Q: The target is methyltransferase type 12 from Methylobacterium: MDSRDVAREPRIETPDDAPFDRVAAIEAKLDALVERISALQTHFYYDALNWNDFRSRFDRFVLECEDRQRDILEAVIRRSEVKPVNVRVVTAKALADDTPDHLFPRGTAVDNTRSPRFVAACETHFGSRLRHLDIGSAGGGLVWDFTQRGHFSIGIEGSDWSRKEQRAEWRTIPDRLFTADVRFPFRVEDEAGEGQKFDLVTAWELFEHIPEADLPTLLHSICRHLRPGGVVVASIATFADRDEAGHDFHATIRDRAWWEDVFMASGLIPIESPFQLRDYPRGSGNPRAHDWDARANPELGFHLVARHRPEQTQEISE

The starting binder is: MPSFEALEAEYDELEALLNEAQEAREKAKEAGRNGPEDRQYYSEKMFNLMEQMKDVLARMFAAAWD

Computed backbone of the complex, before any changes:
Amino acid sequence: MDSRDVAREPRIETPDDAPFDRVAAIEAKLDALVERISALQTHFYYDALNWNDFRSRFDRFVLECEDRQRDILEAVIRRSEVKPVNVRVVTAKALADDTPDHLFPRGTAVDNTRSPRFVAACETHFGSRLRHLDIGSAGGGLVWDFTQRGHFSIGIEGSDWSRKEQRAEWRTIPDRLFTADVRFPFRVEDEAGEGQKFDLVTAWELFEHIPEADLPTLLHSICRHLRPGGVVVASIATFADRDEAGHDFHATIRDRAWWEDVFMASGLIPIESPFQLRDYPRGSGNPRAHDWDARANPELGFHLVARHRPEQTQEISE
Amino acid sequence: MPSFEALEAEYDELEALLNEAQEAREKAKEAGRNGPEDRQYYSEKMFNLMEQMKDVLARMFAAAWD
């Protein structure tokens, strides 16, 4: 009852600061509230006269809570002892400004897929203190989820729409998010100019946005950023995606076997996935995101997990 | 300005009222009162409580650094 018995010391006096404990309590309540309103939405009978109005209000409520979650993250980072990362992305083309995704922004402007479950699954299969690169990172939500768990994580996005608007995690962890046109070679470097290597590269419905002619360049860049034995984990769509004005967003529409051949040609050997379907951030049927489900709708896309073969093993003699 | 702890208590009270409203909704459904007007009444009541809870969280965040 009397929470005053646990009154927290002033921030300037202790490393167990009361403000951070208070912010954690707010975050927990906010997460619970979002889950609770989402549960009410799933219980509504859709024939109510006001259902569409309630749905709009519920969706707006959730968006406002997500904005608050970002405010909390920003406050924690500014006042946390967790240091920022000091890396940069070197590339000949910093922006994919001639692509439909940039010119007619959709996912790059609205997506912010959070997936603590995927991070936990990666920890189970690959260990702690992972080094992660997300390609096509949009709002950076997955980069944040890895970062929260103490992993080194960065994201690369082709369009600067979210960066300019300070949308999603571009506002809160901008030192971990970068723009680059991945159709061109890129290199993640530390302050000393040393190229960075990763245990894990992720790409969620990215590869089909890349023209076939550019895929070898992208896959080479990915291989250069993978540690020996590192993995790529991806979802790849297999359907055409055209807007009402006739713009094609999916440049490469091919089946799984074709994609596996392209990956193998670049030194990325498909393996049996260690993940359960529900562990994936995309293609897992997340009801909150109205996400596609790879089991129920295998015609829409698939997941691909591929292991990098070490370059020093001289691929011809293997 | 209310303290963080006073605001947290306010939030917890609103949450208790929300739980009570949800229980009342379930009892109404069990009693056969689940028409469009019943669903709207409870949905508005619970949504309004959730809006108040969200507002209190914003005030708690402002007070967290005091």

A: All structures and effects on binding described here are computed predictions, not measurements.

Q: Does mutating the binder's methionine 60 to phenylalanine improve binding?

A: No, predicted binding worsens, so the starting design remains the running best. Both side chains reach from the second helix to target Ile26 and Lys29, but binder Leu57 loses Ile26 and binder Glu8 loses its salt bridge to Lys29. The rigid ring may displace its neighbours.

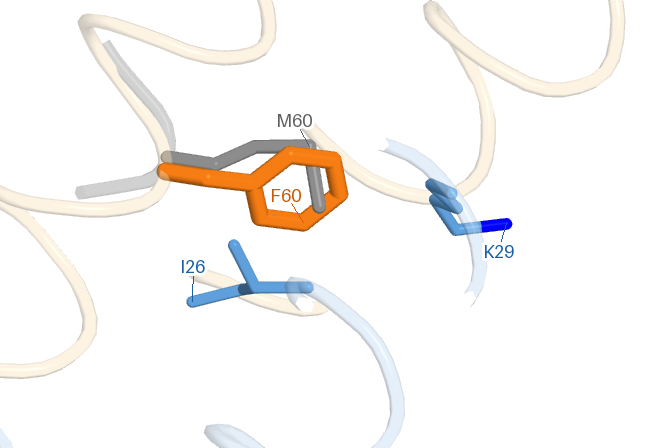
Methionine 60 to phenylalanine beside target Ile26 and Lys29, with the old side chain gray, the new one orange and target residues blue. Here and below, any dashes link polar atoms that lie close in one sampled model; the discussion ignores those that don't recur across predictions.

Q: How do glutamine 40 to threonine and phenylalanine 47 to tyrosine, both in the second helix, affect affinity?

A: There is no discernible predicted effect, and neither is kept. Position 40 only grazes the target either way. Tyrosine, like phenylalanine, lies against target Ile37, Arg57, Phe58 and Phe61, suggesting room for a hydroxyl.

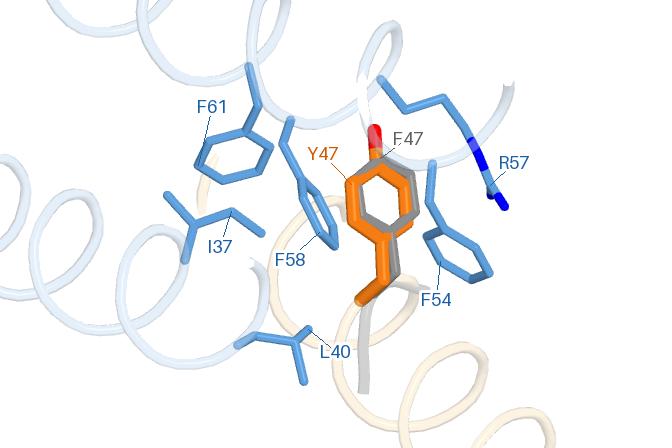
Phenylalanine 47 to tyrosine among target Ile37, Arg57, Phe58 and Phe61.

Q: What happens to the favourability of binding with phenylalanine 4 to serine and phenylalanine 47 to asparagine?

A: It drops sharply in the prediction. Binder Phe4, in the first helix, covered target Arg22 and Ile26, while Phe47 filled a largely hydrophobic patch. The mutant cannot be placed reliably, so its contacts are unknown. Small polar replacements probably forfeit that packing, though their separate effects are unclear.

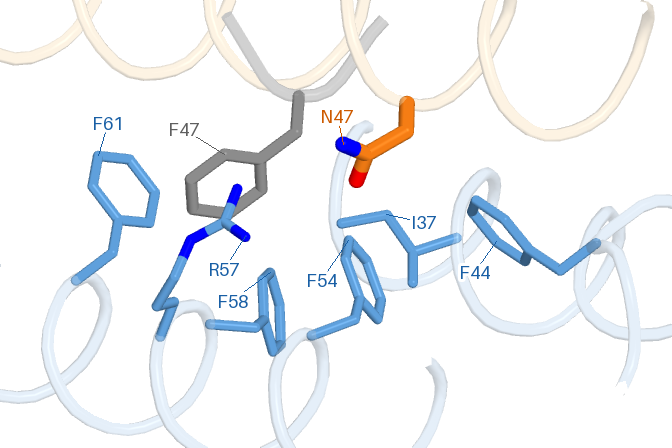
Phenylalanine 47 to asparagine with target Ile37, Phe58 and Phe61.

Q: Does the lysine 54 to isoleucine mutant show enhanced affinity over the running best?

A: Yes, predicted affinity is enhanced, and it becomes the running best. This second-helix position gives up a salt bridge to target Glu64, still lies against Phe61, Glu64 and Cys65, and now reaches Leu33 and Arg68. A branched hydrocarbon seems to suit this partly hydrophobic site. Binder Glu51 also gains a salt bridge to target Arg57.

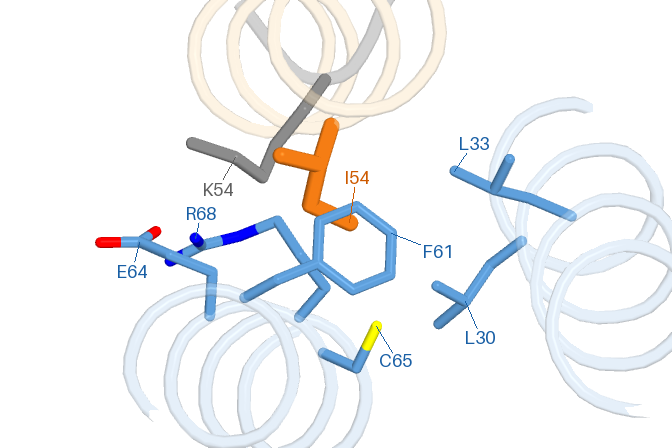
Lysine 54 to isoleucine among target Leu33, Phe61, Glu64, Cys65 and Arg68.

Q: Could arginine 39 to histidine with arginine 59 to glutamine, both in the second helix, boost binding?

A: No, they likely weaken it greatly, by prediction. Binder Arg39 formed a salt bridge with target Asp47, whereas the shorter, mostly neutral histidine rests on Tyr46 and the binder shifts. Position 59 has no lasting contact either way, which points to the lost bridge without proving it responsible.

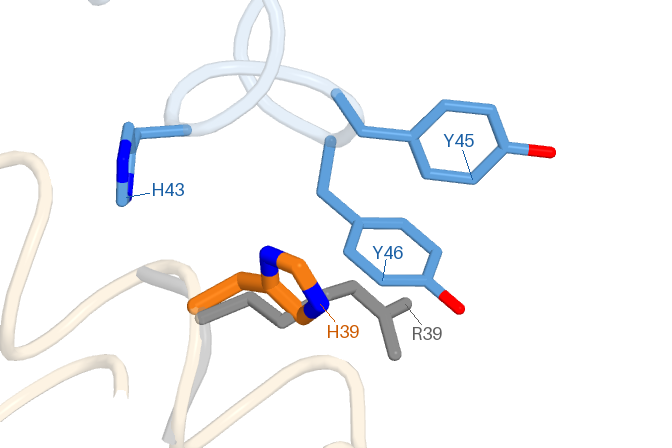
Arginine 39 to histidine near target His43, Tyr45 and Tyr46.

Q: Do asparagine 19 to aspartate and proline 36 to leucine improve binding?

A: Yes, predicted binding improves, and both join Ile54 in the running best. In the first helix, position 19 turns a hydrogen bond with target Arg36 into a salt bridge. Position 36, in the second, makes no consistent contact before or after, but binder Arg25 gains a salt bridge to target Asp47. Either mutation could contribute.

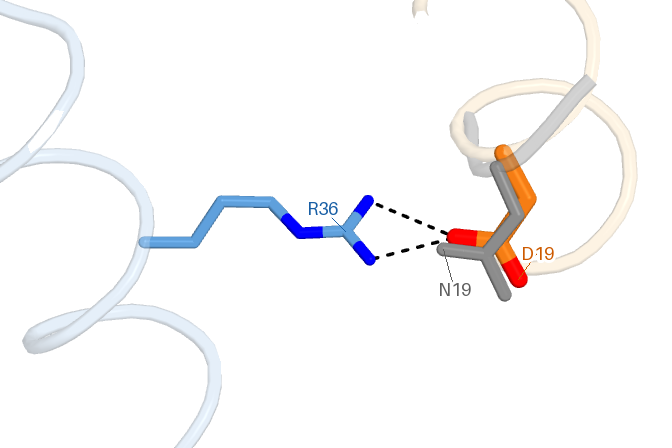
Asparagine 19 to aspartate beside target Arg36.

Q: What is the effect of glutamine 22 to arginine on affinity?

A: Predicted affinity decreases steeply. This first-helix glutamine brushed target Arg36 and Leu40, while arginine finds no stable partner, and binder Arg39 and Gln40 stop packing against target Asp47. Positive charge near target Arg36 may be unwelcome.

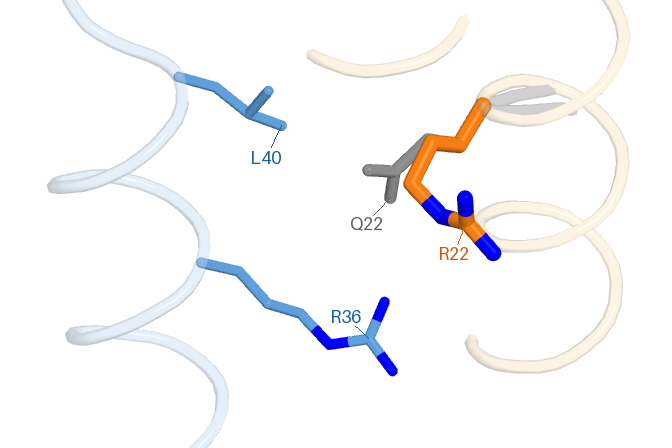
Glutamine 22 to arginine near target Arg36 and Leu40.

Q: How is the favourability of binding affected by leucine 18 to phenylalanine and methionine 50 to leucine?

A: It is computed to fall a long way. Position 18, in the first helix, touches target Arg36 either way. At 50, in the second, leucine keeps target Arg36, Ile37 and Phe61 but loses Leu33 and Phe44. Methionine's flexible reach may matter, though the new ring could also be responsible.

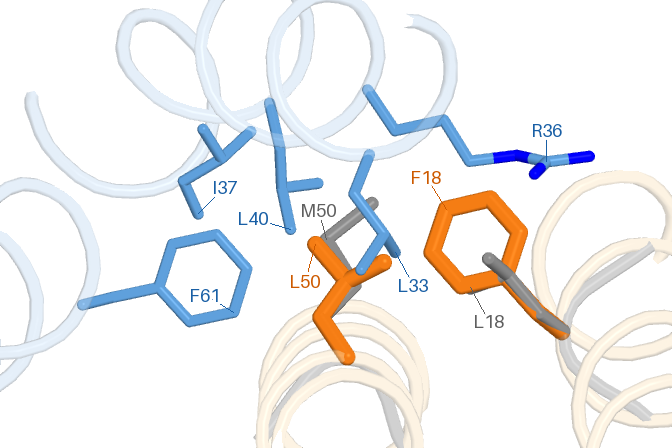
Methionine 50 to leucine and leucine 18 to phenylalanine with target Leu33, Arg36, Ile37 and Phe61.

Q: Does the mutant with leucine 57 to glutamine and alanine 64 to isoleucine show enhanced affinity?

A: No, predicted affinity is much diminished. Late in the second helix, Gln57 still meets target Lys29 and Leu30, while Ile64 keeps Arg22 and adds Pro19, Val23 and Ile26. Burying a polar amide may be costly, or isoleucine may crowd the helix end.

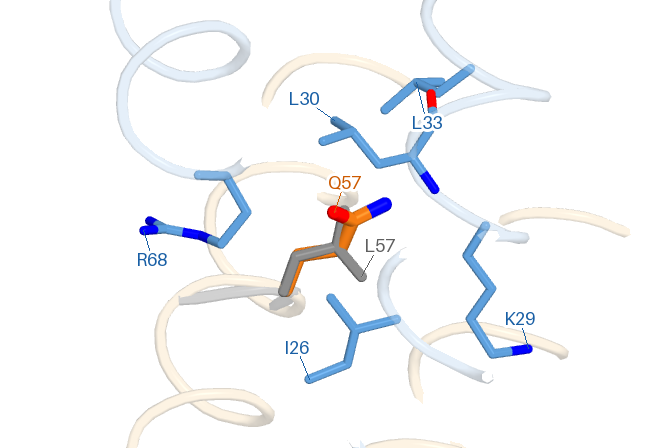
Leucine 57 to glutamine near target Lys29 and Leu30.

Q: Could glutamate 44 to asparagine with glutamate 51 to tyrosine strengthen binding?

A: No, the prediction is far weaker binding. Both second-helix glutamates formed salt bridges with target Arg57. Asn44 has no regular partner, Tyr51 hydrogen-bonds to target Asp53 and lies on Phe54 and Arg57, and the binder moves. These contacts apparently cannot replace the charge pairing.

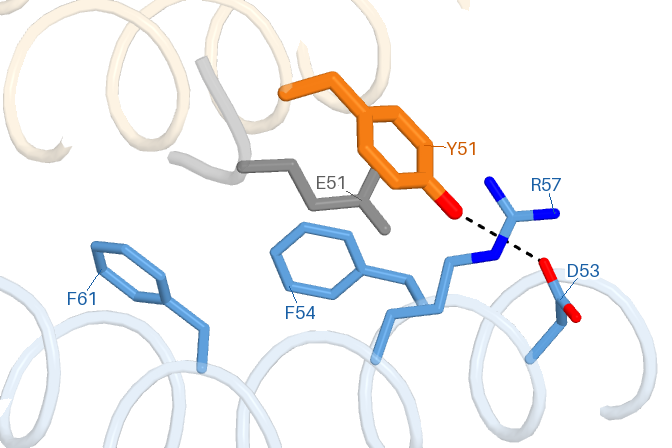
Glutamate 51 to tyrosine beside target Asp53, Phe54 and Arg57.

Q: Do glutamate 8 to lysine and asparagine 48 to glutamine improve binding?

A: No, they make predicted binding much worse. Position 8, in the first helix, still lies against target Lys29, but now with the same charge. Position 48, in the second, only skims target Arg57 either way, so repulsion is the likelier cause.

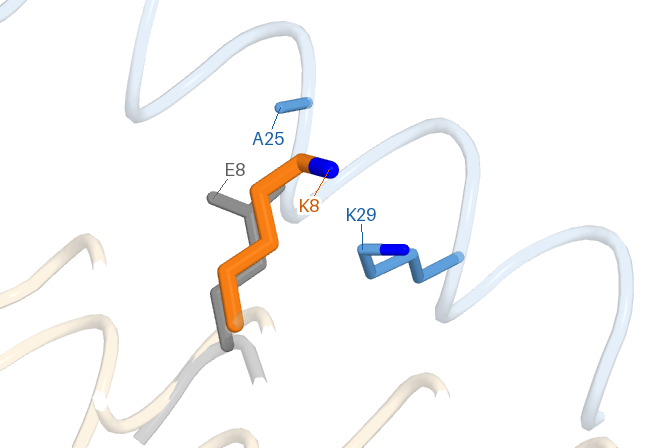
Glutamate 8 to lysine beside target Ala25 and Lys29.

Q: How does isoleucine 54 to tyrosine affect affinity?

A: Modelled affinity decreases greatly. Tyrosine keeps target Phe61, Glu64, Cys65 and Arg68 but, like the original lysine, misses Leu33. Binder Ser43 also loses its hydrogen bond to target Asp47. The site seems to prefer a compact, nonpolar side chain.

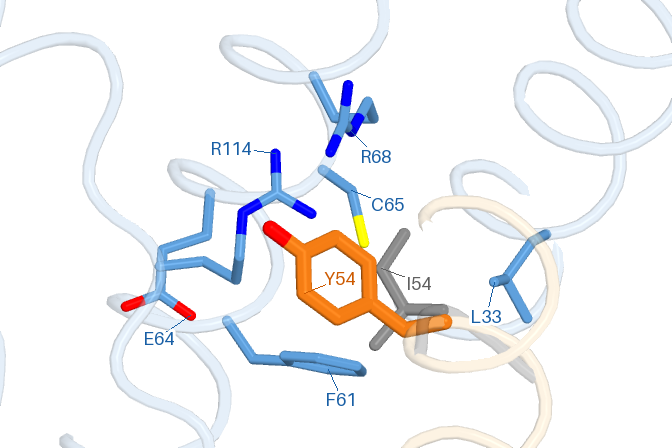
Isoleucine 54 to tyrosine among target Leu33, Phe61, Glu64, Cys65 and Arg68.

Q: What do glutamine 40 to tryptophan and alanine 58 to glutamate do to the favourability of binding?

A: It goes down markedly in the prediction. Position 40 leaves target Asp47 for Leu49, Asn50, Asp53 and Phe54, while 58, further along the second helix, stays against Arg68 without forming a salt bridge. Binder Ser43 loses target Asp47 too, so the added bulk may disturb that region.

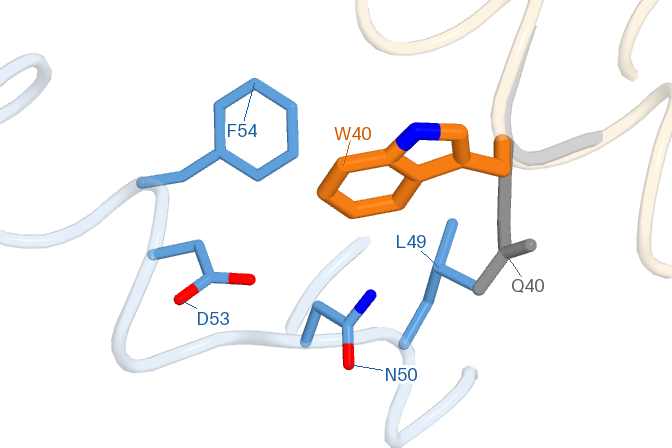
Glutamine 40 to tryptophan beside target Leu49, Asn50, Asp53 and Phe54.

Q: Does the phenylalanine 61 to leucine mutant show enhanced affinity?

A: No, its predicted affinity is far lower. Near the end of the second helix, leucine keeps target Ile26 and Asp71 and gains Ile72, but loses Val23 and Glu74. Binder Trp65 also loses target Phe20 and Arg78. Phenylalanine's shape probably seats this end better.

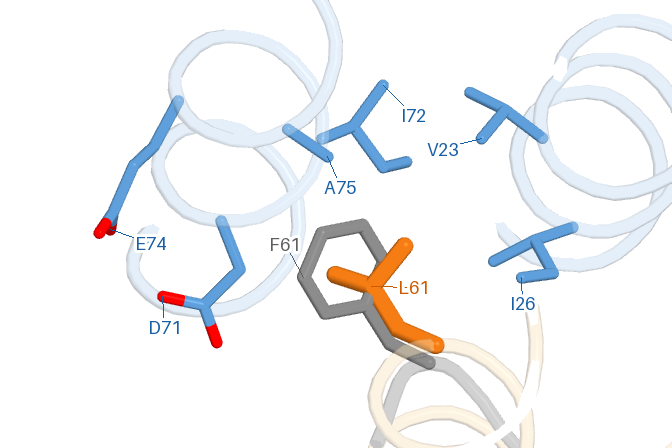
Phenylalanine 61 to leucine among target Val23, Ile26, Asp71, Ile72 and Glu74.

Q: Could asparagine 48 to phenylalanine with phenylalanine 61 to tyrosine boost binding?

A: No, a large reduction is expected. Position 48 loses its faint contact with target Arg57. Tyr61 keeps target Ile26 but leaves Val23, Asp71 and Glu74, hydrogen-bonding to Glu27 and Gln69 as the binder shifts. The hydroxyl may draw the ring away, though its effect is not isolated.

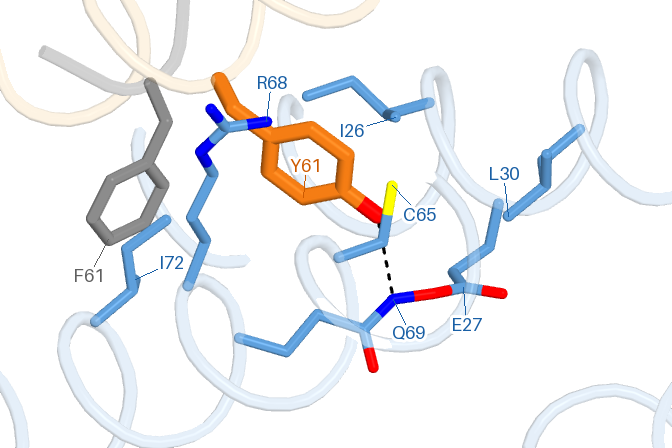
Phenylalanine 61 to tyrosine near target Ile26, Glu27 and Gln69.

Q: Does phenylalanine 47 to leucine improve binding?

A: No, predicted binding is much worse. Leucine retains target Phe54, Arg57, Phe58 and Phe61 but no longer reaches Ile37 or Phe44. Together with the tyrosine and asparagine mutants, this suggests the patch needs a full aromatic ring.

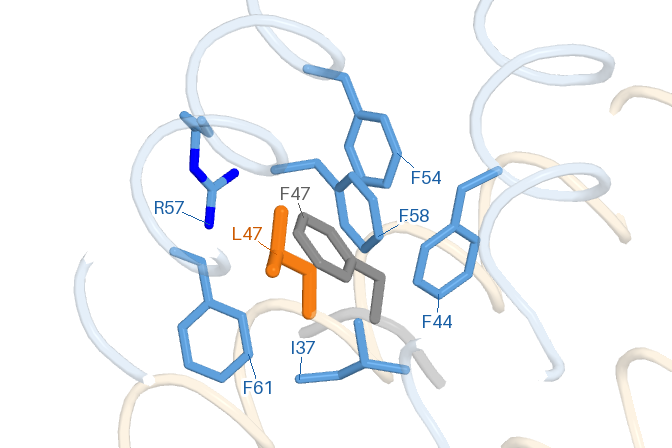
Phenylalanine 47 to leucine among target Ile37, Phe44, Phe54, Arg57, Phe58 and Phe61.

Q: Which design is best overall?

A: The one with lysine 54 to isoleucine, asparagine 19 to aspartate and proline 36 to leucine, which is predicted to bind far better than the start. Its sequence is: MPSFEALEAEYDELEALLDEAQEAREKAKEAGRNGLEDRQYYSEKMFNLMEQMIDVLARMFAAAWD

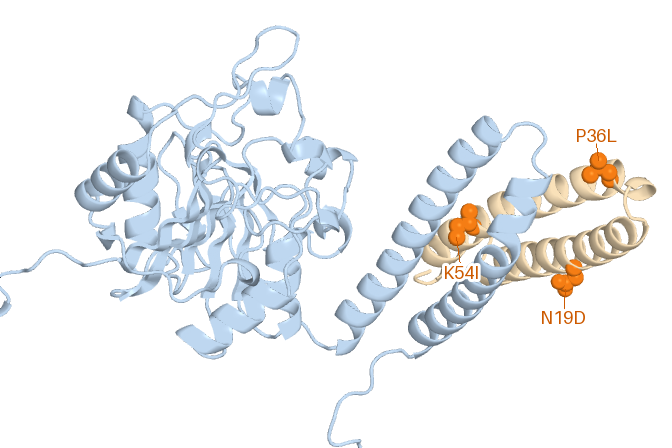
The final complex, with the target pale blue, the binder pale orange and side chains that differ from the start as orange spheres.

Q: What does this target want from a binder?

A: The predictions favor a well-fitted hydrophobic stripe along the binder's second helix: an aromatic ring at 47, compact isoleucine at 54, methionine at 60 and phenylalanine at 61. Paired mutations suggest also keeping Met50, Leu57 and the first helix's Phe4.

Around that stripe they favor complementary charges: binder Glu8 and Asp12 by target Lys29, binder Asp19 by target Arg36, binder Glu44 and Glu51 by target Arg57, and binder Arg25 and Arg39 by target Asp47. They disfavor positive charge near target Lys29 or Arg36, shrinking the binder's aromatic anchors, and rings at binder positions 54 or 60. New contacts often accompany weaker predicted binding when established ones, especially around target Asp47, are lost.